Client: The target is a virion structural protein from an unclassified Caudoviricetes phage, possibly just one domain: MSWILATIVSTGAIGELPVVKEEEVSVSSIEVCRAIIDQHSSLYTRNNWNISYHRGDNSELHVINTNRTTKIIFVCKEKK

The starting antibody Fv is: VH: QVQLQESGPGLVAPSQSLSITCTVSGFSLFFYFINWVRQPPGKGLEWLGMILLKIFIRYNSALKSRLSISKDNSKSQVFLKMNSLHTDDTARYYCARDENNSFGYWGQGTTLTVSS VL: DIVLTQSPASLSASVGETVTITCRASGNIDNELAWYQQKQGKSPQLLVYSASNLADGVPSRFSGSGSGTQYSLKINSLQPEDFGSYYCQHSFSFPYTFGGGTKLEIK

Predicted complex (target, then binder):
Amino acid sequence: MSWILATIVSTGAIGELPVVKEEEVSVSSIEVCRAIIDQHSSLYTRNNWNISYHRGDNSELHVINTNRTTKIIFVCKEKK
Amino acid sequence: QVQLQESGPGLVAPSQSLSITCTVSGFSLFFYFINWVRQPPGKGLEWLGMILLKIFIRYNSALKSRLSISKDNSKSQVFLKMNSLHTDDTARYYCARDENNSFGYWGQGTTLTVSS
Amino acid sequence: DIVLTQSPASLSASVGETVTITCRASGNIDNELAWYQQKQGKSPQLLVYSASNLADGVPSRFSGSGSGTQYSLKINSLQPEDFGSYYCQHSFSFPYTFGGGTKLEIK
């Protein structure tokens, strides 16, 4: 079983077509992936970004900056 | 212990390119914003840009066409590249880590002189 | 881009005096403002974050205040080690910007 941390960055003014970039990083387990997400959650909270776990799932973090021009999604996926 | 250290070429001719490396220790680059700031001799501080993710980088608006920021998490290094150097680019260049939405840890800086 | 206008550009004061440095933003920055001290030949050091929070290890004679577009750094009972330059910086939106700086000289 292998796992990935997928990161999706969407930038642009509200109501306009966003610029979207994506990245995947291999991780050794779901527990490692969730730990990485939790550290990012702490970083964004300390920097006054709005965070939420999608439907309470600690494997999917949604982050929006205070002026709502940037959204970042971190999600753990099982893949091979 | 959190540390950042800049290294660069020191002296570069006009129209050439600059590459400065920020080497960090005591924390993982994967989880922190790294900012670049420069200061011309006797002048104020100028924010150049930041990187958090390979896909999340922001630049000073006036310098965006000449700047490139990248990193290598496995080497604990962040890179600042600047093209088409002018004598006005002569400055001390710093890297800094964010702390509470501010720059809590700074390197000692490295001086770049652009001179013919 | 948000422009930070710092005043005064320079000042001289005696040990024991109280000084205030101001930073005016060209638009609302919602308390996302930091203050830095820089001694000659050294890297900047964070004094205040989020407009009014003192960074760890900063003496209580320093205080930050303000809201919206108007911010201040106050230094009570100046000490000889307070000599240097002071900068404000916002982190409300990209790009981040610094104020022009204030040079404080101690008589």

Where do they meet?

Consultant: The site spans a helical stretch from I36 to N47, loop residues N48 and W49, helical N67 and R68, and strands carrying V9, K21 and I72. Antibody residues are marked VH or VL and numbered sequentially along each chain; unmarked residues are the target's. All structures and binding effects here are computed estimates that experiments would have to confirm.

Client: What does VH F33R do in CDR-H1, where the phenylalanine rests against Y44?

Consultant: It comes out behind the starting design in the prediction. No reliable binding pose emerges, perhaps because a charged side chain suits this aromatic neighbour poorly.

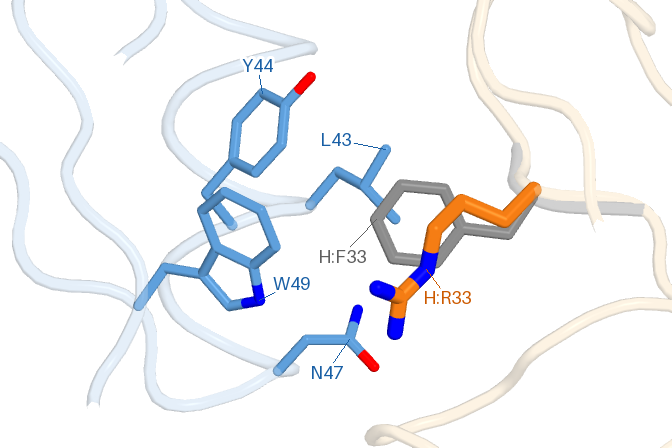
VH F33R overlaid on the earlier pose near L43, Y44 and W49, with the old side chain gray, the new one orange and target residues blue. Dashes in these pictures mark polar contacts in a single prediction; the discussion ignores those that don't recur across predictions.

Client: And VH F56L in CDR-H2? The ring touches V9, W49, T70 and I72.

Consultant: It is predicted to bind far better and becomes the working design. Leucine keeps only V9 and I72, but R68 gains a salt bridge with VL E32 and hydrogen bonds with VH R58 and VL S91. The smaller side chain may let both chains settle around R68.

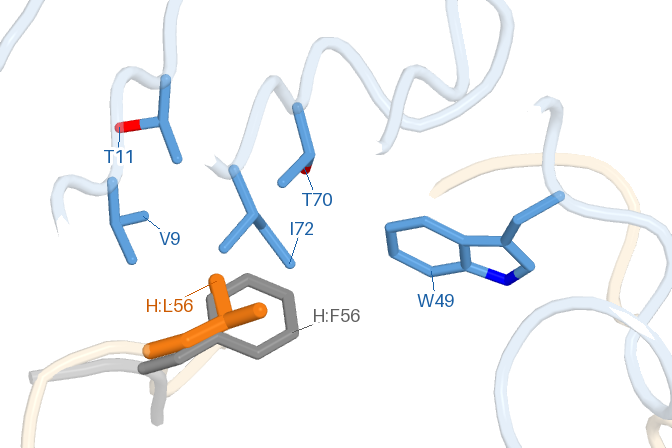
VH F56L beside V9, W49, T70 and I72.

Client: What about VH L52Y with VH N100S? The leucine contacts Y44, and the asparagine's backbone hydrogen-bonds to N47.

Consultant: This mutant scores far below the working design and lacks a dependable pose. Tyrosine may crowd Y44, though either mutation could be responsible.

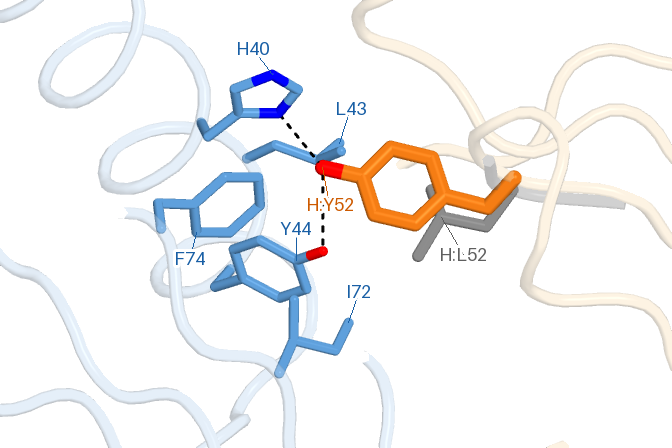
VH L52Y near H40, L43 and Y44.

Client: Suppose that CDR-H3 asparagine, with its backbone bond to N47, changes alone, as VH N100Y?

Consultant: The predicted effect is positive, so the working design takes it on. The backbone bond survives, and the ring lies against R46, probably a useful surface for an aromatic group. VH F31 also picks up I36 and H40, while VH F30 loses contact with H40.

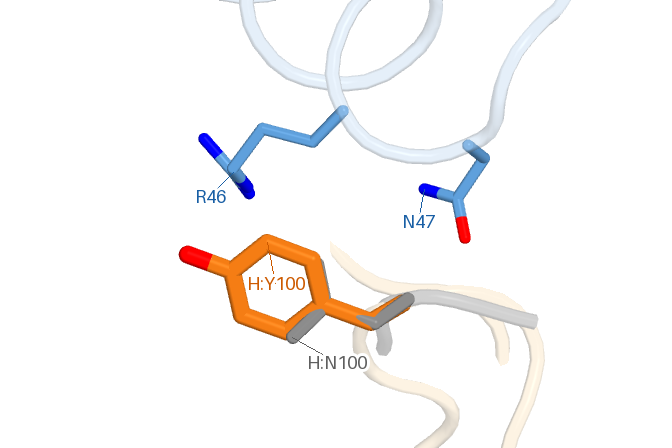
VH N100Y beside R46 and N47.

Client: How does VH L53N fare, given that the leucine now touches F74?

Consultant: It is predicted to diminish binding sharply, and the model cannot place the antibody with confidence. A polar amide is likely a poor substitute against this hydrophobic strand residue.

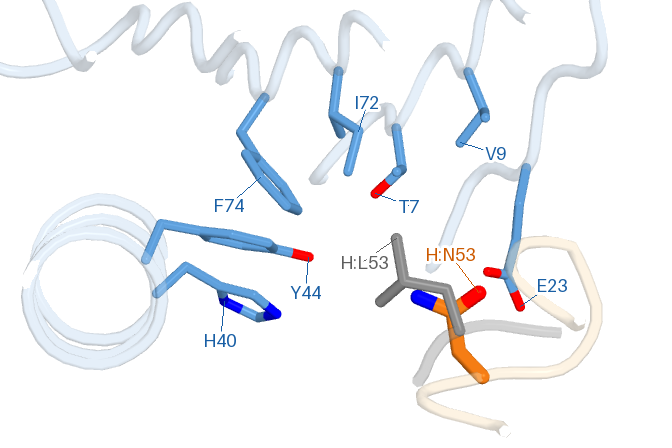
VH L53N near V9, I72 and F74.

Client: Take VH F31M with VH F33L. The first ring covers I36, Q39 and H40, the second L43, Y44 and W49.

Consultant: The pair is predicted to bind worse. Methionine retains only Q39 and leucine only L43. Both are hydrophobic, so the missing ingredient may be the breadth of the rings.

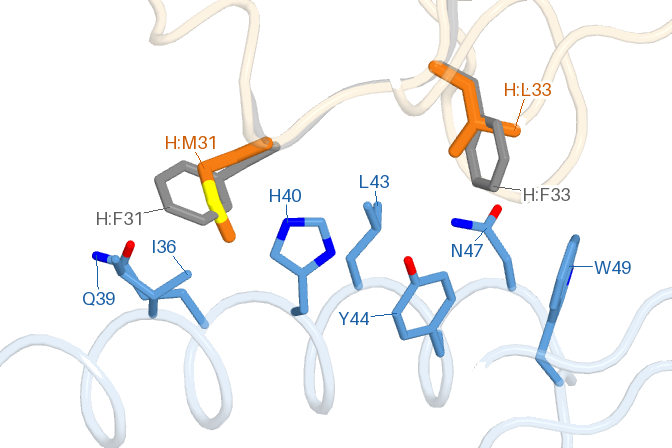
VH F31M and VH F33L along I36, Q39, H40, L43, Y44 and W49.

Client: And VH L56D with VH N101H? The leucine meets V9 and I72, while the asparagine hydrogen-bonds to N47 and R68.

Consultant: They come out far behind in the prediction, with no trustworthy pose. A charge on a hydrophobic patch and disrupted hydrogen bonds are both plausible causes.

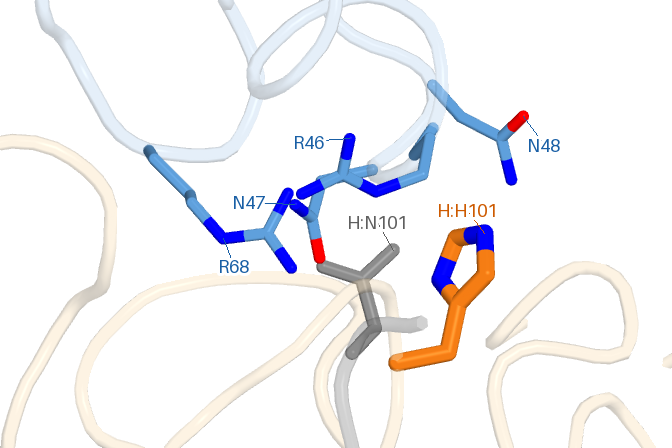
VH N101H overlaid on the earlier pose near N47, N48 and R68.

Client: What of VH F33M with VH R58E? The ring touches L43, Y44 and W49; the arginine hydrogen-bonds to T69, T70 and the R68 backbone.

Consultant: The mutant scores below the working design. Methionine only grazes L43 and N47, glutamate hardly reaches T70, and CDR-H3 loses contacts with R46 and N47. New contacts elsewhere, at H40 and W49, apparently do not compensate.

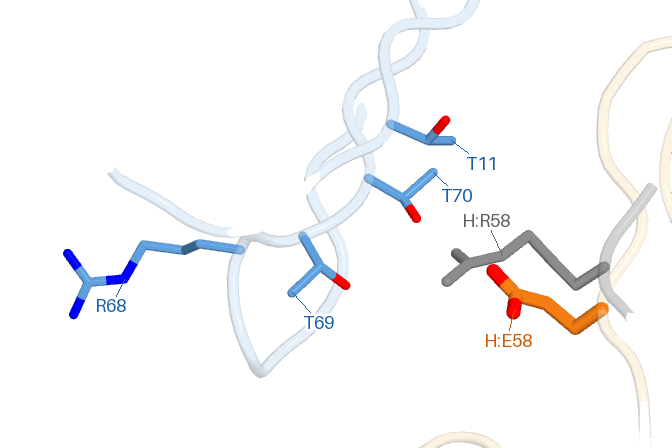
VH R58E beside R68, T69 and T70.

Client: Does VH N101W change things, replacing the asparagine that links N47 and R68?

Consultant: The predicted effect is strongly negative, and the pose becomes uncertain. A bulky indole probably cannot reproduce the small amide's hydrogen bonds.

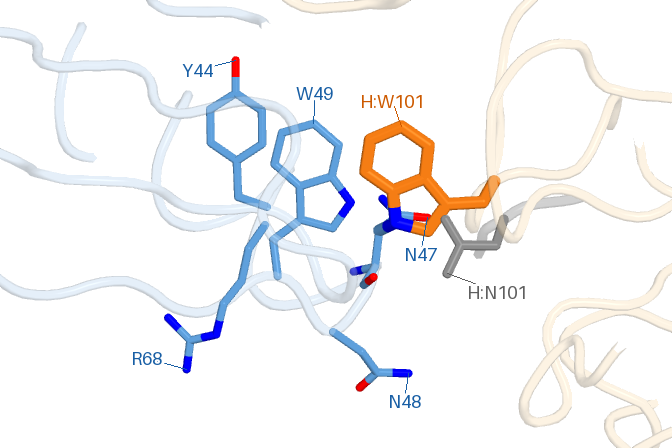
VH N101W near N47, W49 and R68.

Client: How about VH L53F, at the leucine against F74?

Consultant: It is predicted to bind worse, although the ring keeps F74 and adds T7, V9 and H40. The contacts do not explain this; the larger side chain may fit with some strain.

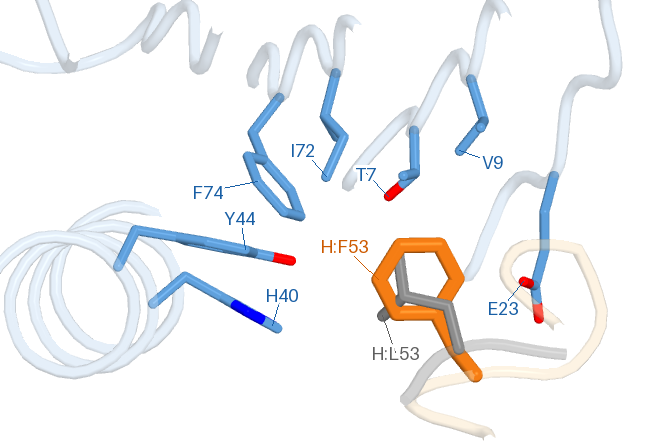
VH L53F among T7, V9, H40 and F74.

Client: And VH N101L, again at the asparagine bonded to N47 and R68?

Consultant: It scores far below the working design, without a credible pose. Leucine is close to asparagine in size, which suggests that the amide's polarity matters here.

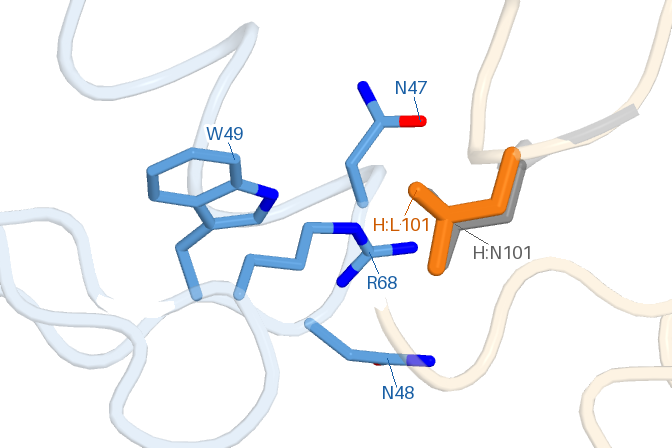
VH N101L overlaid on the earlier pose near N47 and R68.

Client: Consider VH I55L with VL S93D. The isoleucine spans T7, V9 and K21 through E23; the CDR-L3 serine just brushes N67 and R68.

Consultant: Together they are predicted to diminish binding greatly. Aspartate gains a hydrogen bond to N67, but leucine loses T7, VH L53 leaves F74, and VH R58 drops its bonds to R68 and T69. CDR-H2 seems to loosen, though neither mutation can be singled out.

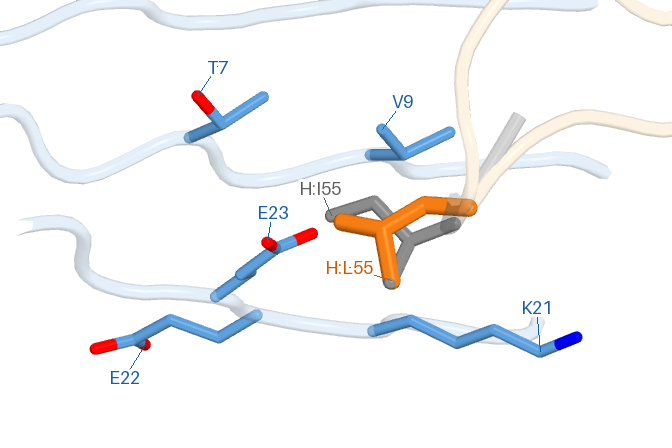
VH I55L against T7, V9, K21, E22 and E23.

Client: What happens with VH L56W and VH Y100T? The leucine touches V9 and I72; the tyrosine meets R46 and bonds through its backbone to N47.

Consultant: This pair comes out well behind in the prediction and has no convincing pose. Tryptophan may be too large, and threonine gives up the ring beside R46; either could matter.

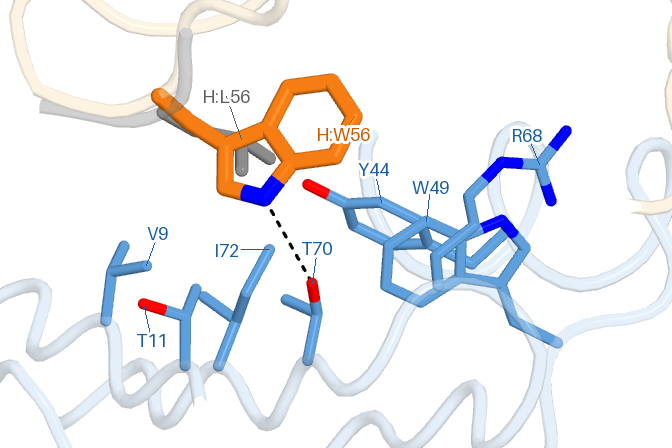
VH L56W near V9, W49, T70 and I72.

Client: And VH F31Y with VH R58Y? The phenylalanine covers I36, Q39 and H40, and the arginine bonds to R68, T69 and T70.

Consultant: The mutant is predicted to bind much worse, with its placement unresolved. Tyrosine is unlikely to replace arginine's several hydrogen bonds, but the added hydroxyl at VH 31 could also contribute.

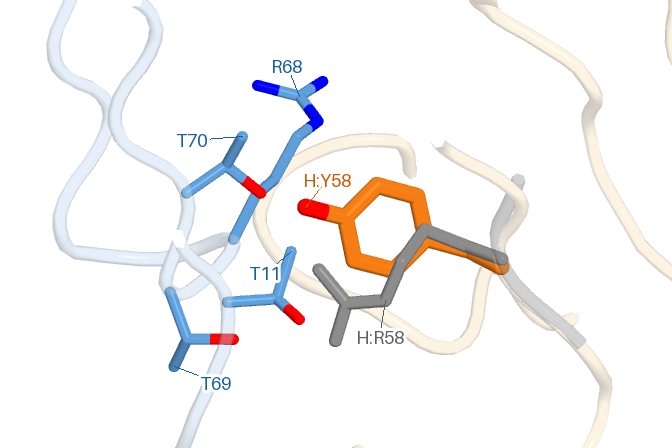
VH R58Y overlaid on the earlier pose near R68, T69 and T70.

Client: What does VH F33G do, removing the ring from L43, Y44 and W49?

Consultant: Its predicted effect is heavily negative. Glycine makes no lasting contact, the antibody shifts, and VH R58 loses its hydrogen bonds to the target. The ring thus appears to position its neighbours too.

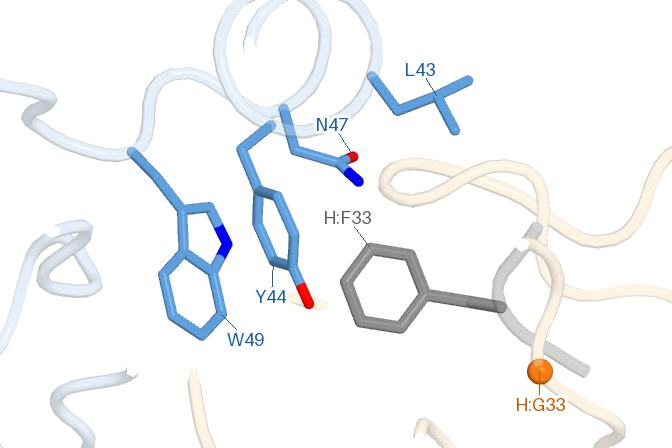
VH F33G beside L43, Y44 and W49.

Client: What about VH E99D with VL F92Y? The glutamate skims N47, and the phenylalanine sits against N67.

Consultant: They are predicted to boost binding greatly, and both enter the working design. Aspartate forms a salt bridge with R46 and a hydrogen bond to N47, while tyrosine keeps its contact with N67 and adds a hydrogen bond. VH L52 also gains H40. The shorter acid and the new hydroxyl both plausibly help, but their shares are unknown.

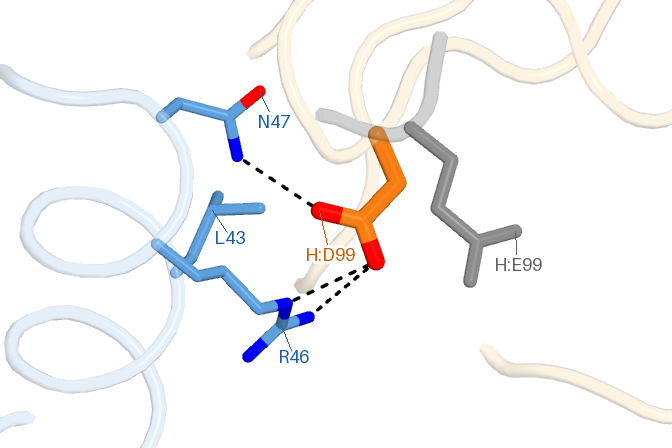
VH E99D beside R46 and N47.

Client: And VH F30Y with VH Y32T? The phenylalanine touches L5 and I36 and bonds through its backbone to H40; the tyrosine lightly contacts L43 and R46.

Consultant: This mutant scores far below the working design. The new tyrosine only grazes L5, I36 and H40, threonine scarcely meets L43, and VH R58 loses its bonds to R68 and T70. A hydroxyl may suit that hydrophobic spot poorly, or the lost ring at VH 32 may have supported the loop.

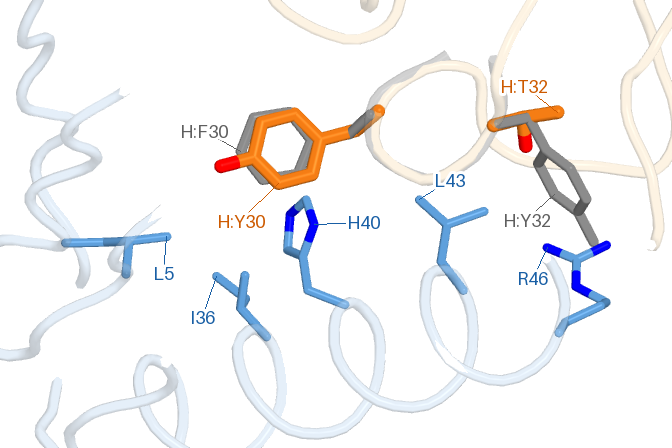
VH F30Y and VH Y32T near L5, I36, H40, L43 and R46.

Client: How does VH I55N fare, at the isoleucine spanning T7, V9 and K21 through E23?

Consultant: It comes out far behind in the prediction. Asparagine retains only K21, the pose moves, and contacts with H40 and W49 are lost. Despite the charged neighbours, this position seems to need a hydrophobic side chain across the strands.

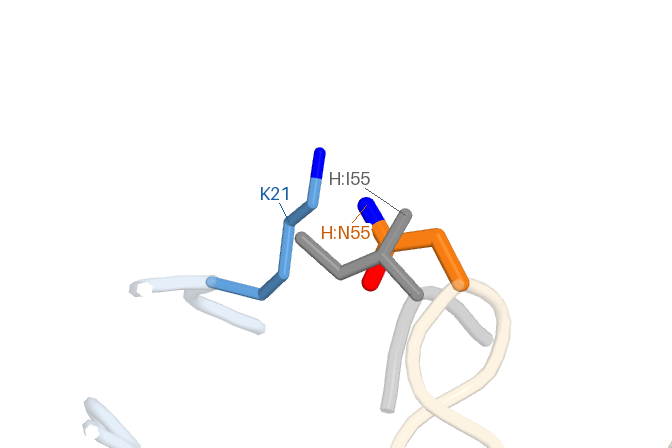
VH I55N near K21, with the old binder overlaid on the new pose.

Client: Which design is best overall?

Consultant: The one carrying VH F56L, VH E99D, VH N100Y and VL F92Y. It is predicted to bind far better than the start, with a confidently modelled interface: VH: QVQLQESGPGLVAPSQSLSITCTVSGFSLFFYFINWVRQPPGKGLEWLGMILLKILIRYNSALKSRLSISKDNSKSQVFLKMNSLHTDDTARYYCARDDYNSFGYWGQGTTLTVSS VL: DIVLTQSPASLSASVGETVTITCRASGNIDNELAWYQQKQGKSPQLLVYSASNLADGVPSRFSGSGSGTQYSLKINSLQPEDFGSYYCQHSYSFPYTFGGGTKLEIK

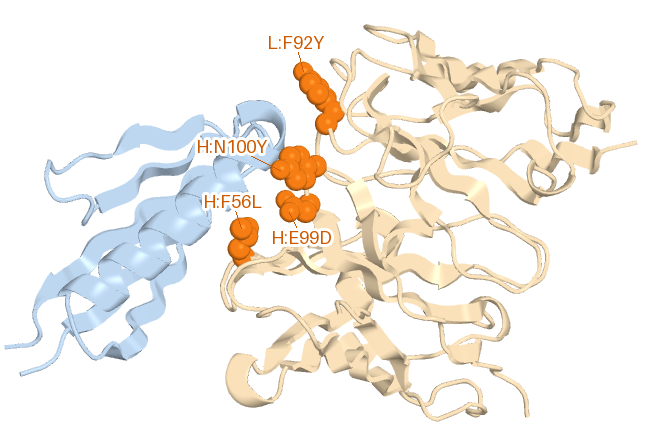
The whole final complex, with the target pale blue, the binder pale orange and side chains that differ from the start as orange spheres.

Client: So what does this target want from a binder?

Consultant: The predictions favor hydrophobic cover beside a network of polar bonds. For the cover, they favor phenylalanine at VH 33 against L43, Y44 and W49 and, on evidence from paired mutations, at VH 30 and VH 31 near I36. CDR-H2 does best with mid-sized aliphatic residues: leucine at VH 52, VH 53 and VH 56, and isoleucine at VH 55.

Around R46 and N47, they favor aspartate at VH 99, tyrosine at VH 100 and especially asparagine at VH 101. That asparagine also bonds to R68, as do VH R58 and VL E32, while VL Y92 bonds to N67.

They argue against removing the ring at VH 33, enlarging the CDR-H2 leucines, putting polar groups on the hydrophobic strand contacts, or replacing VH N101 or VH R58. Extra contacts at one residue do not guarantee better predicted binding; the fit across the whole interface appears to count for more.